# Variants of a minibinder against ribosomal protein bS6

The target is small ribosomal subunit protein bS6 from Mycoplasmopsis: MSKYEIMLIVDPKADASVATNLLNEVFGKDVKKAEKLELTELAYPINKSKHAQYVYAEVETNPANIAEFTRKANILKTLWRQLVINLDSEKGYGKEVKVKKTSKRDSSFAKKPAKTEKVASN

The starting design is a 75-residue minibinder: GNPSEREIVRMSYEEARDVFRRMSRRDLMFMSLNLASNYRGAREKSREMGRRYETAVRAAREVMERRGMPFPPIQ

This is the structural model for those sequences.
Amino acid sequence: MSKYEIMLIVDPKADASVATNLLNEVFGKDVKKAEKLELTELAYPINKSKHAQYVYAEVETNPANIAEFTRKANILKTLWRQLVINLDSEKGYGKEVKVKKTSKRDSSFAKKPAKTEKVASN
Amino acid sequence: GNPSEREIVRMSYEEARDVFRRMSRRDLMFMSLNLASNYRGAREKSREMGRRYETAVRAAREVMERRGMPFPPIQ
């Protein structure tokens, strides 16, 4: 299981529940937080709208569910954009650690060891 | 808070990069979606605005990639 943050742009004429319903359908109890952000004025229109609706979510789930969510979200016309960030792959210090024993990253710590993941790059 | 999208696209690469480095993950997710969504519209408006968005996108992409955050598809 990994932690993810998801941000969606929703058609402002649609109810934000379109996004939260899809989140619940795919992730169920794995959804840890979902909130609608304030309506945002865009610098340039999307689909002839000067405003967009943003939904933010935090989920703790497996990658297969993320792939399913992405697929379903791409089909819905009311979900204009999506961005999914895997928090277990986020790097706070820029170290790479593939060496089995040295889990230090060192680095500037504080809190910053990286996890082993497929993408162990910087 | 953070500079607006309109302010950021007027910055140099280095200024924009420094701003993005100070953003929280959530703010950076938000700004990257805005930049990616507006890129095409900016290019269609003028060559100058297209260059400004390209610069901001390159800066955001650099910061995000170092943090393990993929930049959203350009639209």

The site spans the target's strands and neighbouring loops, and binder helix 3 supplies most of the contacts. Binder Met29, Phe30 and Leu33 cover a largely hydrophobic patch that includes target Met7, Ile9, Tyr54, Leu83 and Ile85. At one end of the helix, binder Arg25 and Arg26 pair with target glutamates. At the other, several binder side chains gather around the target's loop residue Tyr44.

All structures and binding changes here are computed by a model that assesses predicted interfaces, and none is measured. Each variant is made from, and compared with, the current lead, initially the starting design.

## The Tyr44 loop and the binder's C-terminal region

The variant p.Asp27Gly/p.Asn38His has much lower predicted affinity. Both positions lie in binder helix 3, where Asn38 rests against target Tyr44 and Asp27 has no stable partner on the target. The variant cannot be placed reliably, so its contacts are unknown. Glycine may destabilize the helix, but this pair does not separate the two changes.

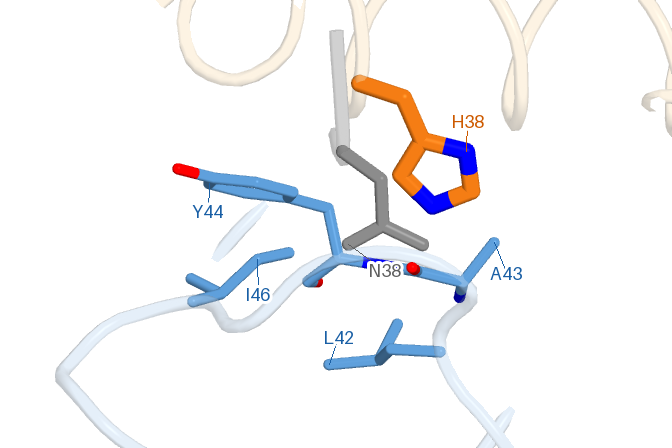
Binder p.Asn38His is shown with the old side chain gray, the new one orange, and target Leu42, Ala43, Tyr44 and Ile46 blue. These views use one predicted model apiece and draw its polar contacts as dashes; some don't hold up in repeat predictions, and the text doesn't count them.

The change p.Pro72Met is predicted to diminish binding sharply. Pro72, in the binder's C-terminal loop, lies against target Leu83, and with methionine there is no dependable binding mode. Proline restricts the backbone, so it may hold this loop in a shape that a flexible hydrophobic residue cannot maintain.

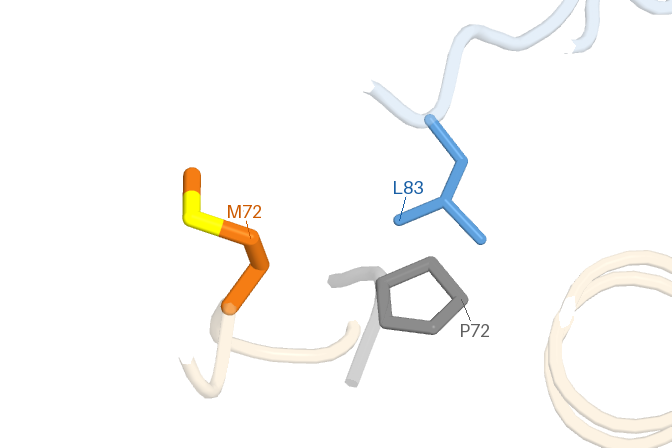
Binder p.Pro72Met appears beside target Leu83, with the variant laid onto the earlier design's pose.

With p.Lys45Glu/p.Val57Ile, predicted affinity is much higher, and this variant becomes the current lead. In helix 3, Glu45 keeps the lysine's contact with target Tyr44 and adds a hydrogen bond to it, a role suited to a carboxylate acceptor. In helix 4, the larger Ile57 reaches target Phe109, whereas valine has no stable contact. The binder also moves, and its Ser37 loses contact with target Ile46. Either change could account for the gain.

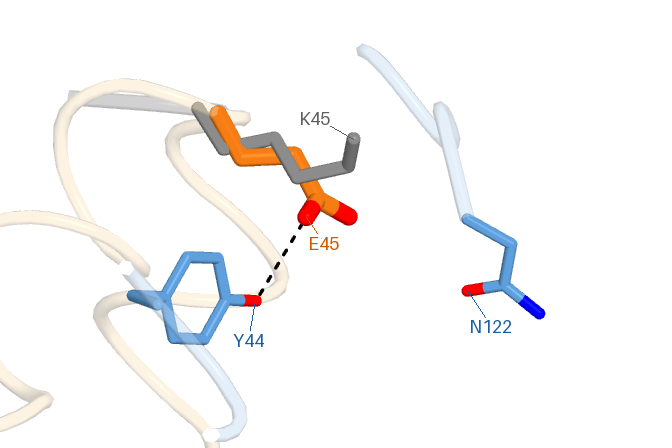
Binder p.Lys45Glu is shown with target Tyr44 and Asn122, with the old binder laid onto the new pose.

The pair p.Glu65Arg/p.Arg66Ile comes out ahead in the prediction and is carried forward. Neither helix 4 position touches the target consistently, before or after. The binder settles differently and loses a negative charge, but direct contacts do not explain the improvement.

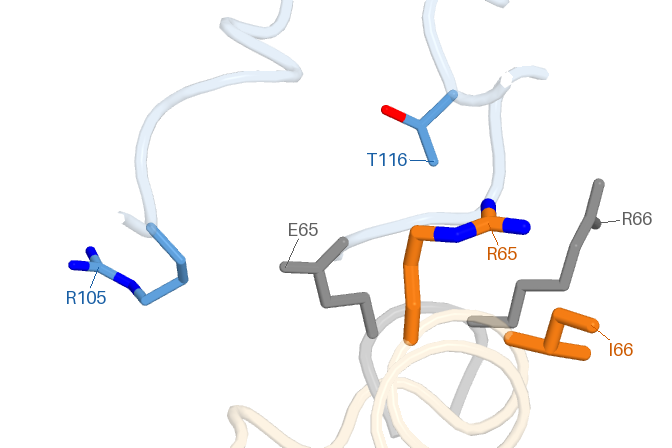
Binder p.Glu65Arg/p.Arg66Ile is drawn with target Arg105 and Thr116.

## The central face of helix 3

The variant p.Phe30Leu is a poorer predicted binder. Phe30 spans target Met7, Thr40 and Tyr54, while leucine, in a shifted pose, retains only Tyr54. The broad aromatic ring probably covers this surface more fully than the smaller aliphatic side chain.

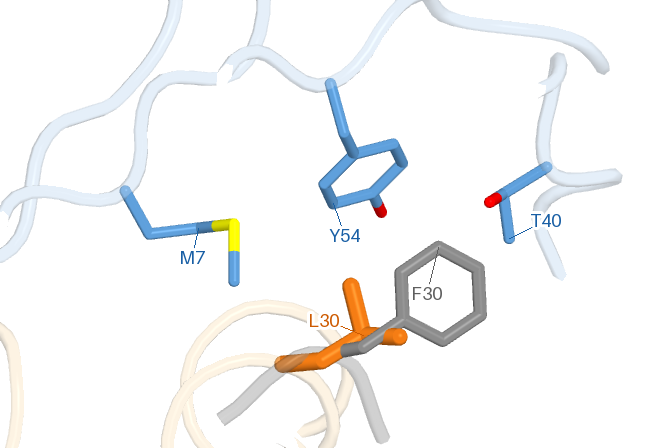
Binder p.Phe30Leu is shown with target Met7, Thr40 and Tyr54.

For p.Glu5Asp/p.Leu33Arg, predicted affinity is far lower. Binder Glu5, in helix 1, only grazes target Ala43, whereas binder Leu33 sits against target Met7 and Leu83. No reliable complex emerges for the variant. A charge forced into the hydrophobic patch is the likelier cause, although the changes are not tested separately.

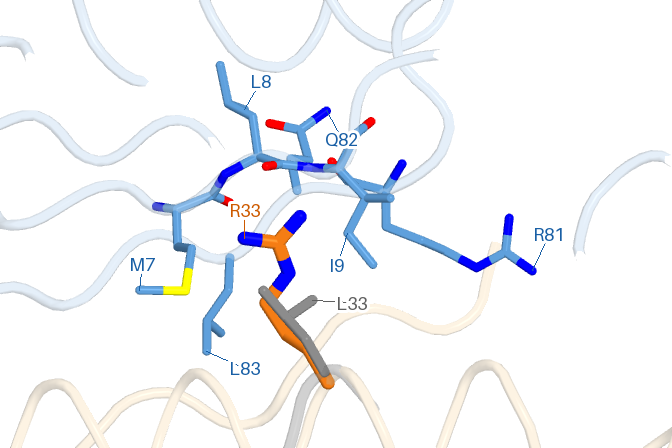
Binder p.Leu33Arg is laid onto the earlier design's pose, among target residues including Met7, Ile9, Arg81 and Leu83.

The change p.Asn34Met falls far behind in the prediction. Asn34 forms a hydrogen bond with target Tyr54, and methionine trades it for contact with target Thr40. Binder Leu33 gains a contact with target Tyr54, but the added packing apparently cannot replace a well-placed polar interaction.

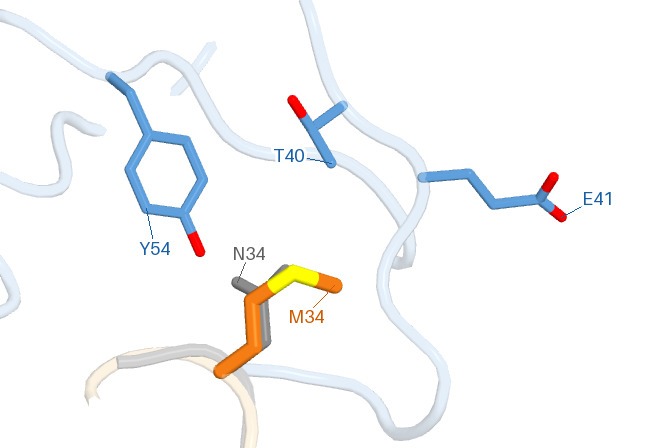
Binder p.Asn34Met appears with target Thr40, Glu41 and Tyr54.

On its own, p.Asn38His is predicted to boost binding, and it joins the current lead. Asparagine touches target Ala43 and Tyr44, and the histidine ring extends this coverage to target Leu42. As the pose adjusts, binder Leu33 meets target Ile9 and binder Ser37 regains target Ile46, suggesting a closer fit along the helix. This points to p.Asp27Gly as the liability in the first variant, though the surrounding sequence now differs.

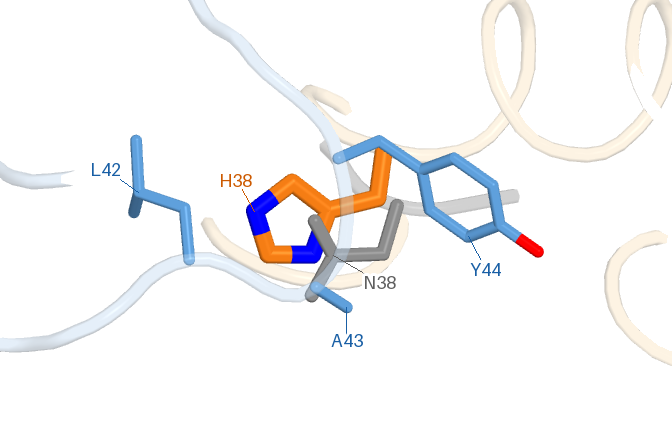
Binder p.Asn38His is drawn beside target Leu42, Ala43 and Tyr44.

## The ends of helix 3 and the C-terminal loop

The variant p.Tyr13Val/p.Glu45Leu is a much poorer predicted binder. Tyr13, in helix 2, has no lasting target contact, while Glu45 hydrogen-bonds to target Tyr44. The variant's placement is uncertain. A leucine side chain cannot supply that bond, but replacing Tyr13 could also disturb the binder's own fold.

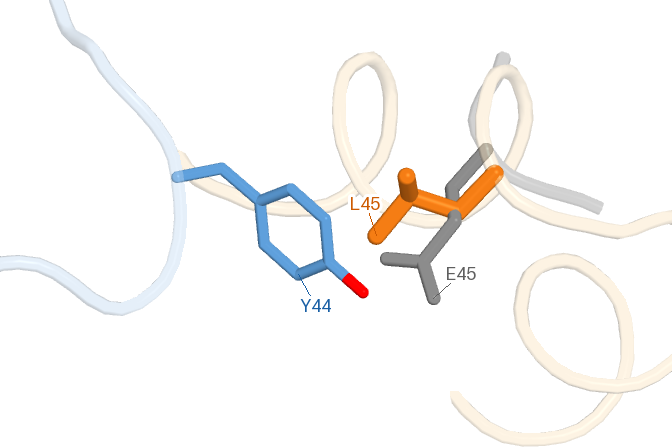
Binder p.Glu45Leu is shown near target Tyr44, with the variant laid onto the earlier design's pose.

Together, p.Glu5Thr/p.Gln75Glu lower predicted affinity greatly. Binder position 5 loses its marginal contact with target Ala43, and the pose shifts. At the binder's C-terminus, Glu75 lies against target Arg81 just as glutamine does, with no salt bridge despite the opposite charges. These small contact differences leave the size of the loss unexplained.

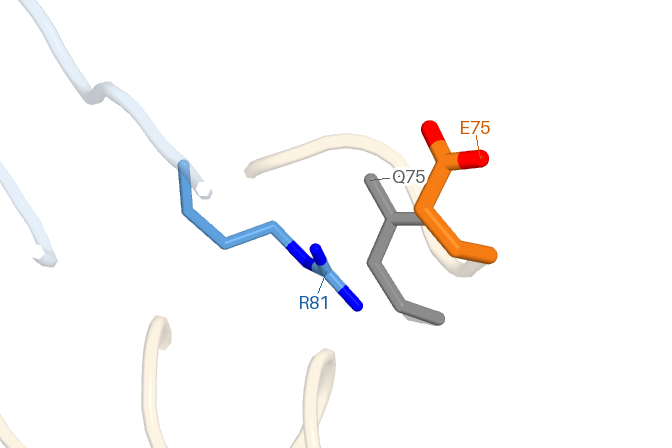
Binder p.Gln75Glu appears beside target Arg81.

The pair p.Arg25Ala/p.Met29Glu comes out far behind in the prediction. Early in helix 3, Arg25 forms a salt bridge with target Glu5 and touches target Leu87, while Met29 nestles among target Glu5, Ile6, Met7, Leu83 and Ile85. The variant has no trustworthy pose. It removes a favourable charge pair and introduces a carboxylate at a mostly hydrophobic spot beside an acidic residue, and both effects plausibly contribute.

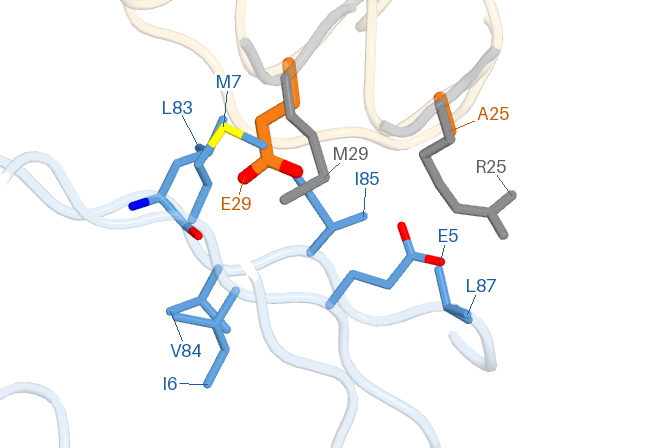
Binder p.Arg25Ala/p.Met29Glu is laid onto the earlier design's pose, with target residues including Glu5, Met7, Ile85 and Leu87.

With p.Met31Phe/p.Met69Ile, predicted affinity is lower. Position 31 in helix 3 has no regular target contact with either side chain. In the binder's loop, Ile69 keeps methionine's contact with target Ile85 and adds target Glu90. The binder repositions: its Phe30 gains target Thr40 and its Asn34 gains packing against target Tyr54, but its Pro70 leaves target Ile85. Added contacts thus do not guarantee a better prediction, and neither change can be singled out.

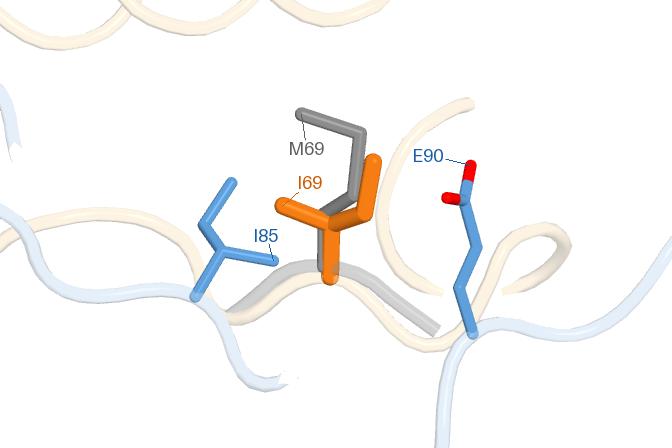
Binder p.Met69Ile is shown with target Ile85 and Glu90, with the old binder laid onto the new pose.

The single change p.Arg25Gly is predicted to diminish binding greatly. The salt bridge to target Glu5 and the contact with target Leu87 disappear, leaving glycine only brushing target Glu5 and Glu90. Binder Phe30 reaches target Leu37 in the altered pose, without making up the loss. Arginine's charge and reach appear important, although glycine may also loosen the helix.

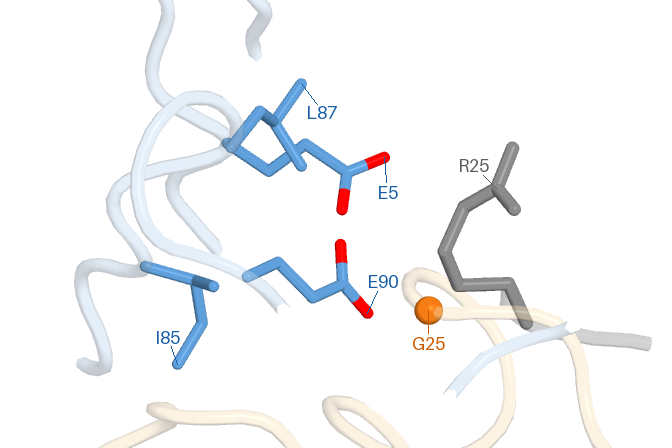
Binder p.Arg25Gly is drawn with target Glu5, Ile85, Leu87 and Glu90.

The variant p.Met29Arg/p.Glu45Gln has far lower predicted affinity. It alters both the residue seated among target Met7, Leu83 and Ile85 and the one bonded to target Tyr44, and its binding mode is unresolved. Glutamine can still form hydrogen bonds, so Arg29 is the stronger suspect. Variants with either charge at position 29 fare badly, consistent with a need for a nonpolar side chain, though each carries a second change.

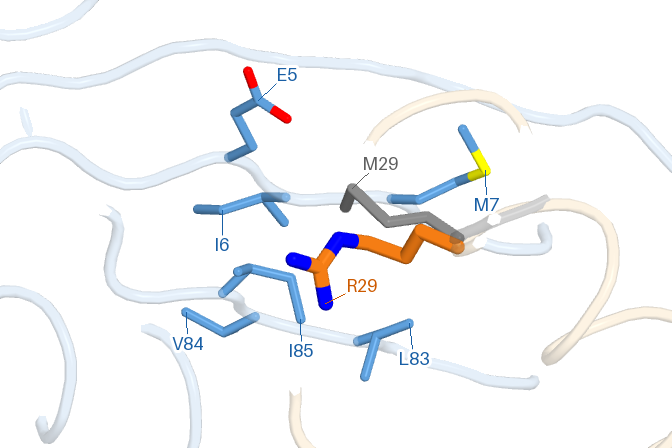
Binder p.Met29Arg is laid onto the earlier design's pose, among target residues including Glu5, Met7, Leu83 and Ile85.

Combining p.Arg17Glu/p.Glu45Pro gives a much poorer predicted binder. Position 17 in helix 2 lacks a persistent target contact in either form. Pro45 loses both the hydrogen bond and the packing with target Tyr44, and the binder shifts. Proline may also distort helix 3, while an effect of the charge reversal at position 17 cannot be excluded.

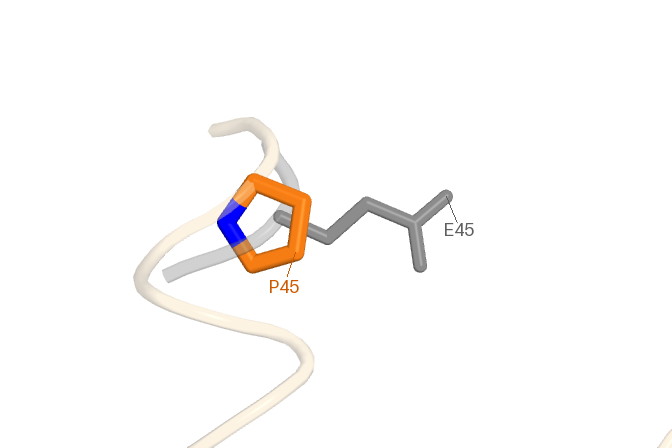
Binder p.Glu45Pro is shown with the old binder laid onto the new pose and no target residue close enough to draw.

## Helix 4 and the contact with the Tyr44 loop

The change p.Arg58Val leaves predicted affinity much lower. Neither residue at this helix 4 position makes a stable target contact, so contacts offer no explanation, although the pose moves. Valine's weak preference for helices suggests a possible effect on the binder's shape.

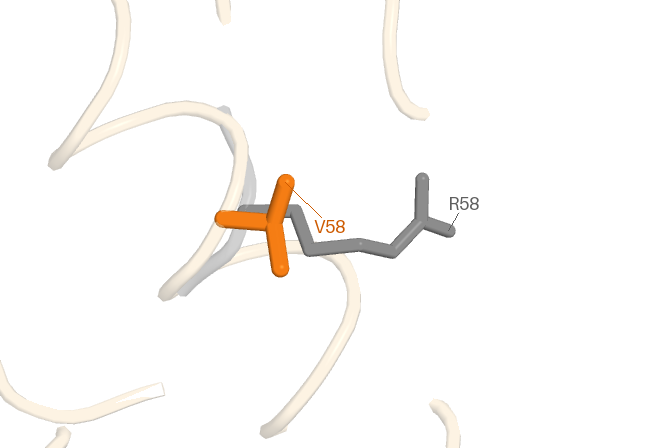
Binder p.Arg58Val appears with the old binder laid onto the new pose and no target residue near enough to show.

The pair p.Tyr13Asp/p.His38Ile comes out behind in the prediction. Position 13 in helix 2 still has no consistent target partner. Ile38 keeps target Leu42 and Tyr44 but exchanges target Ala43 for Ile46, and in the shifted pose binder Phe30 loses target Met7. A branched side chain may fit this loop less well than a flat ring, but Asp13 could share responsibility.

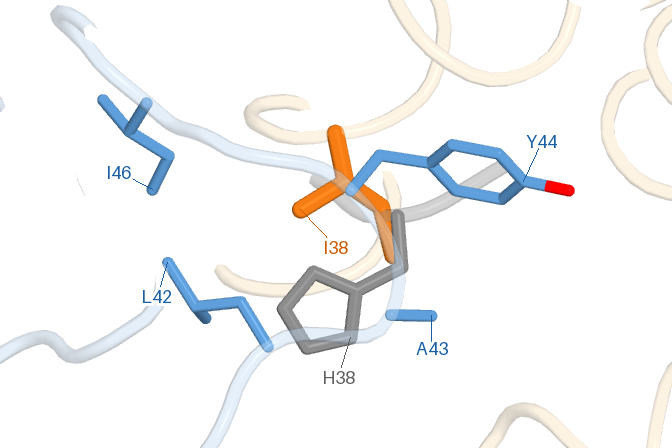
Binder p.His38Ile is drawn with target Leu42, Ala43, Tyr44 and Ile46.

## The whole interface

The best design of the series carries p.Asn38His/p.Lys45Glu/p.Val57Ile/p.Glu65Arg/p.Arg66Ile. Its predicted affinity is much higher than that of the starting design, and its interface is modelled with confidence.

Its sequence is: GNPSEREIVRMSYEEARDVFRRMSRRDLMFMSLNLASHYRGAREESREMGRRYETAIRAAREVMRIRGMPFPPIQ

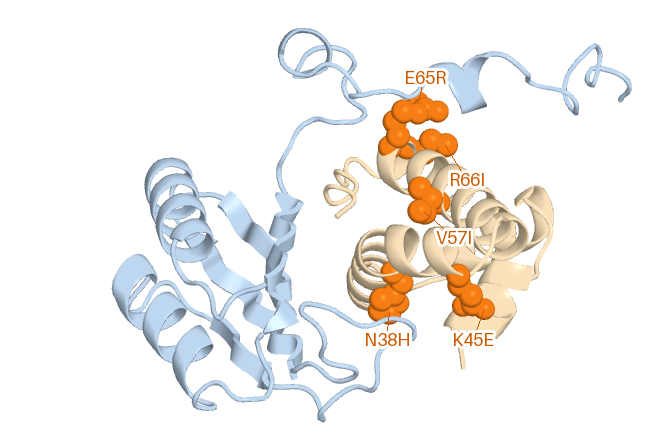
The whole final complex shows the target in pale blue and the binder in pale orange, with side chains that differ from the start as orange spheres.

The predictions favor a helix with a hydrophobic centre and specific polar contacts around it. Binder Met29 and Leu33 supply nonpolar side chains for the patch around target Met7 and Leu83, and binder position 30 does better with phenylalanine than leucine. Alongside them, binder Asn34 provides a short hydrogen-bonding group for target Tyr54, and binder Arg25 a long, positive side chain for target Glu5. Binder Arg26 and Ser37 also make polar contacts, with target Glu35 and Arg81 respectively, but are not varied.

At the target's Tyr44 loop, the predictions favor histidine at binder position 38 and a hydrogen-bonding glutamate at 45, although the evidence for glutamate comes only from paired changes. In the binder's C-terminal loop, they favor keeping Pro72 against target Leu83, with binder Met69 and Pro70 over target Ile85.

Variants with a charge at binder position 29 or 33, or with a new glycine or proline in helix 3, are strongly disfavored, as is the exchange of Asn34's hydrogen bond for methionine packing. Positions without stable target contacts also call for care, since replacing binder Arg58 with valine alone causes a large predicted loss.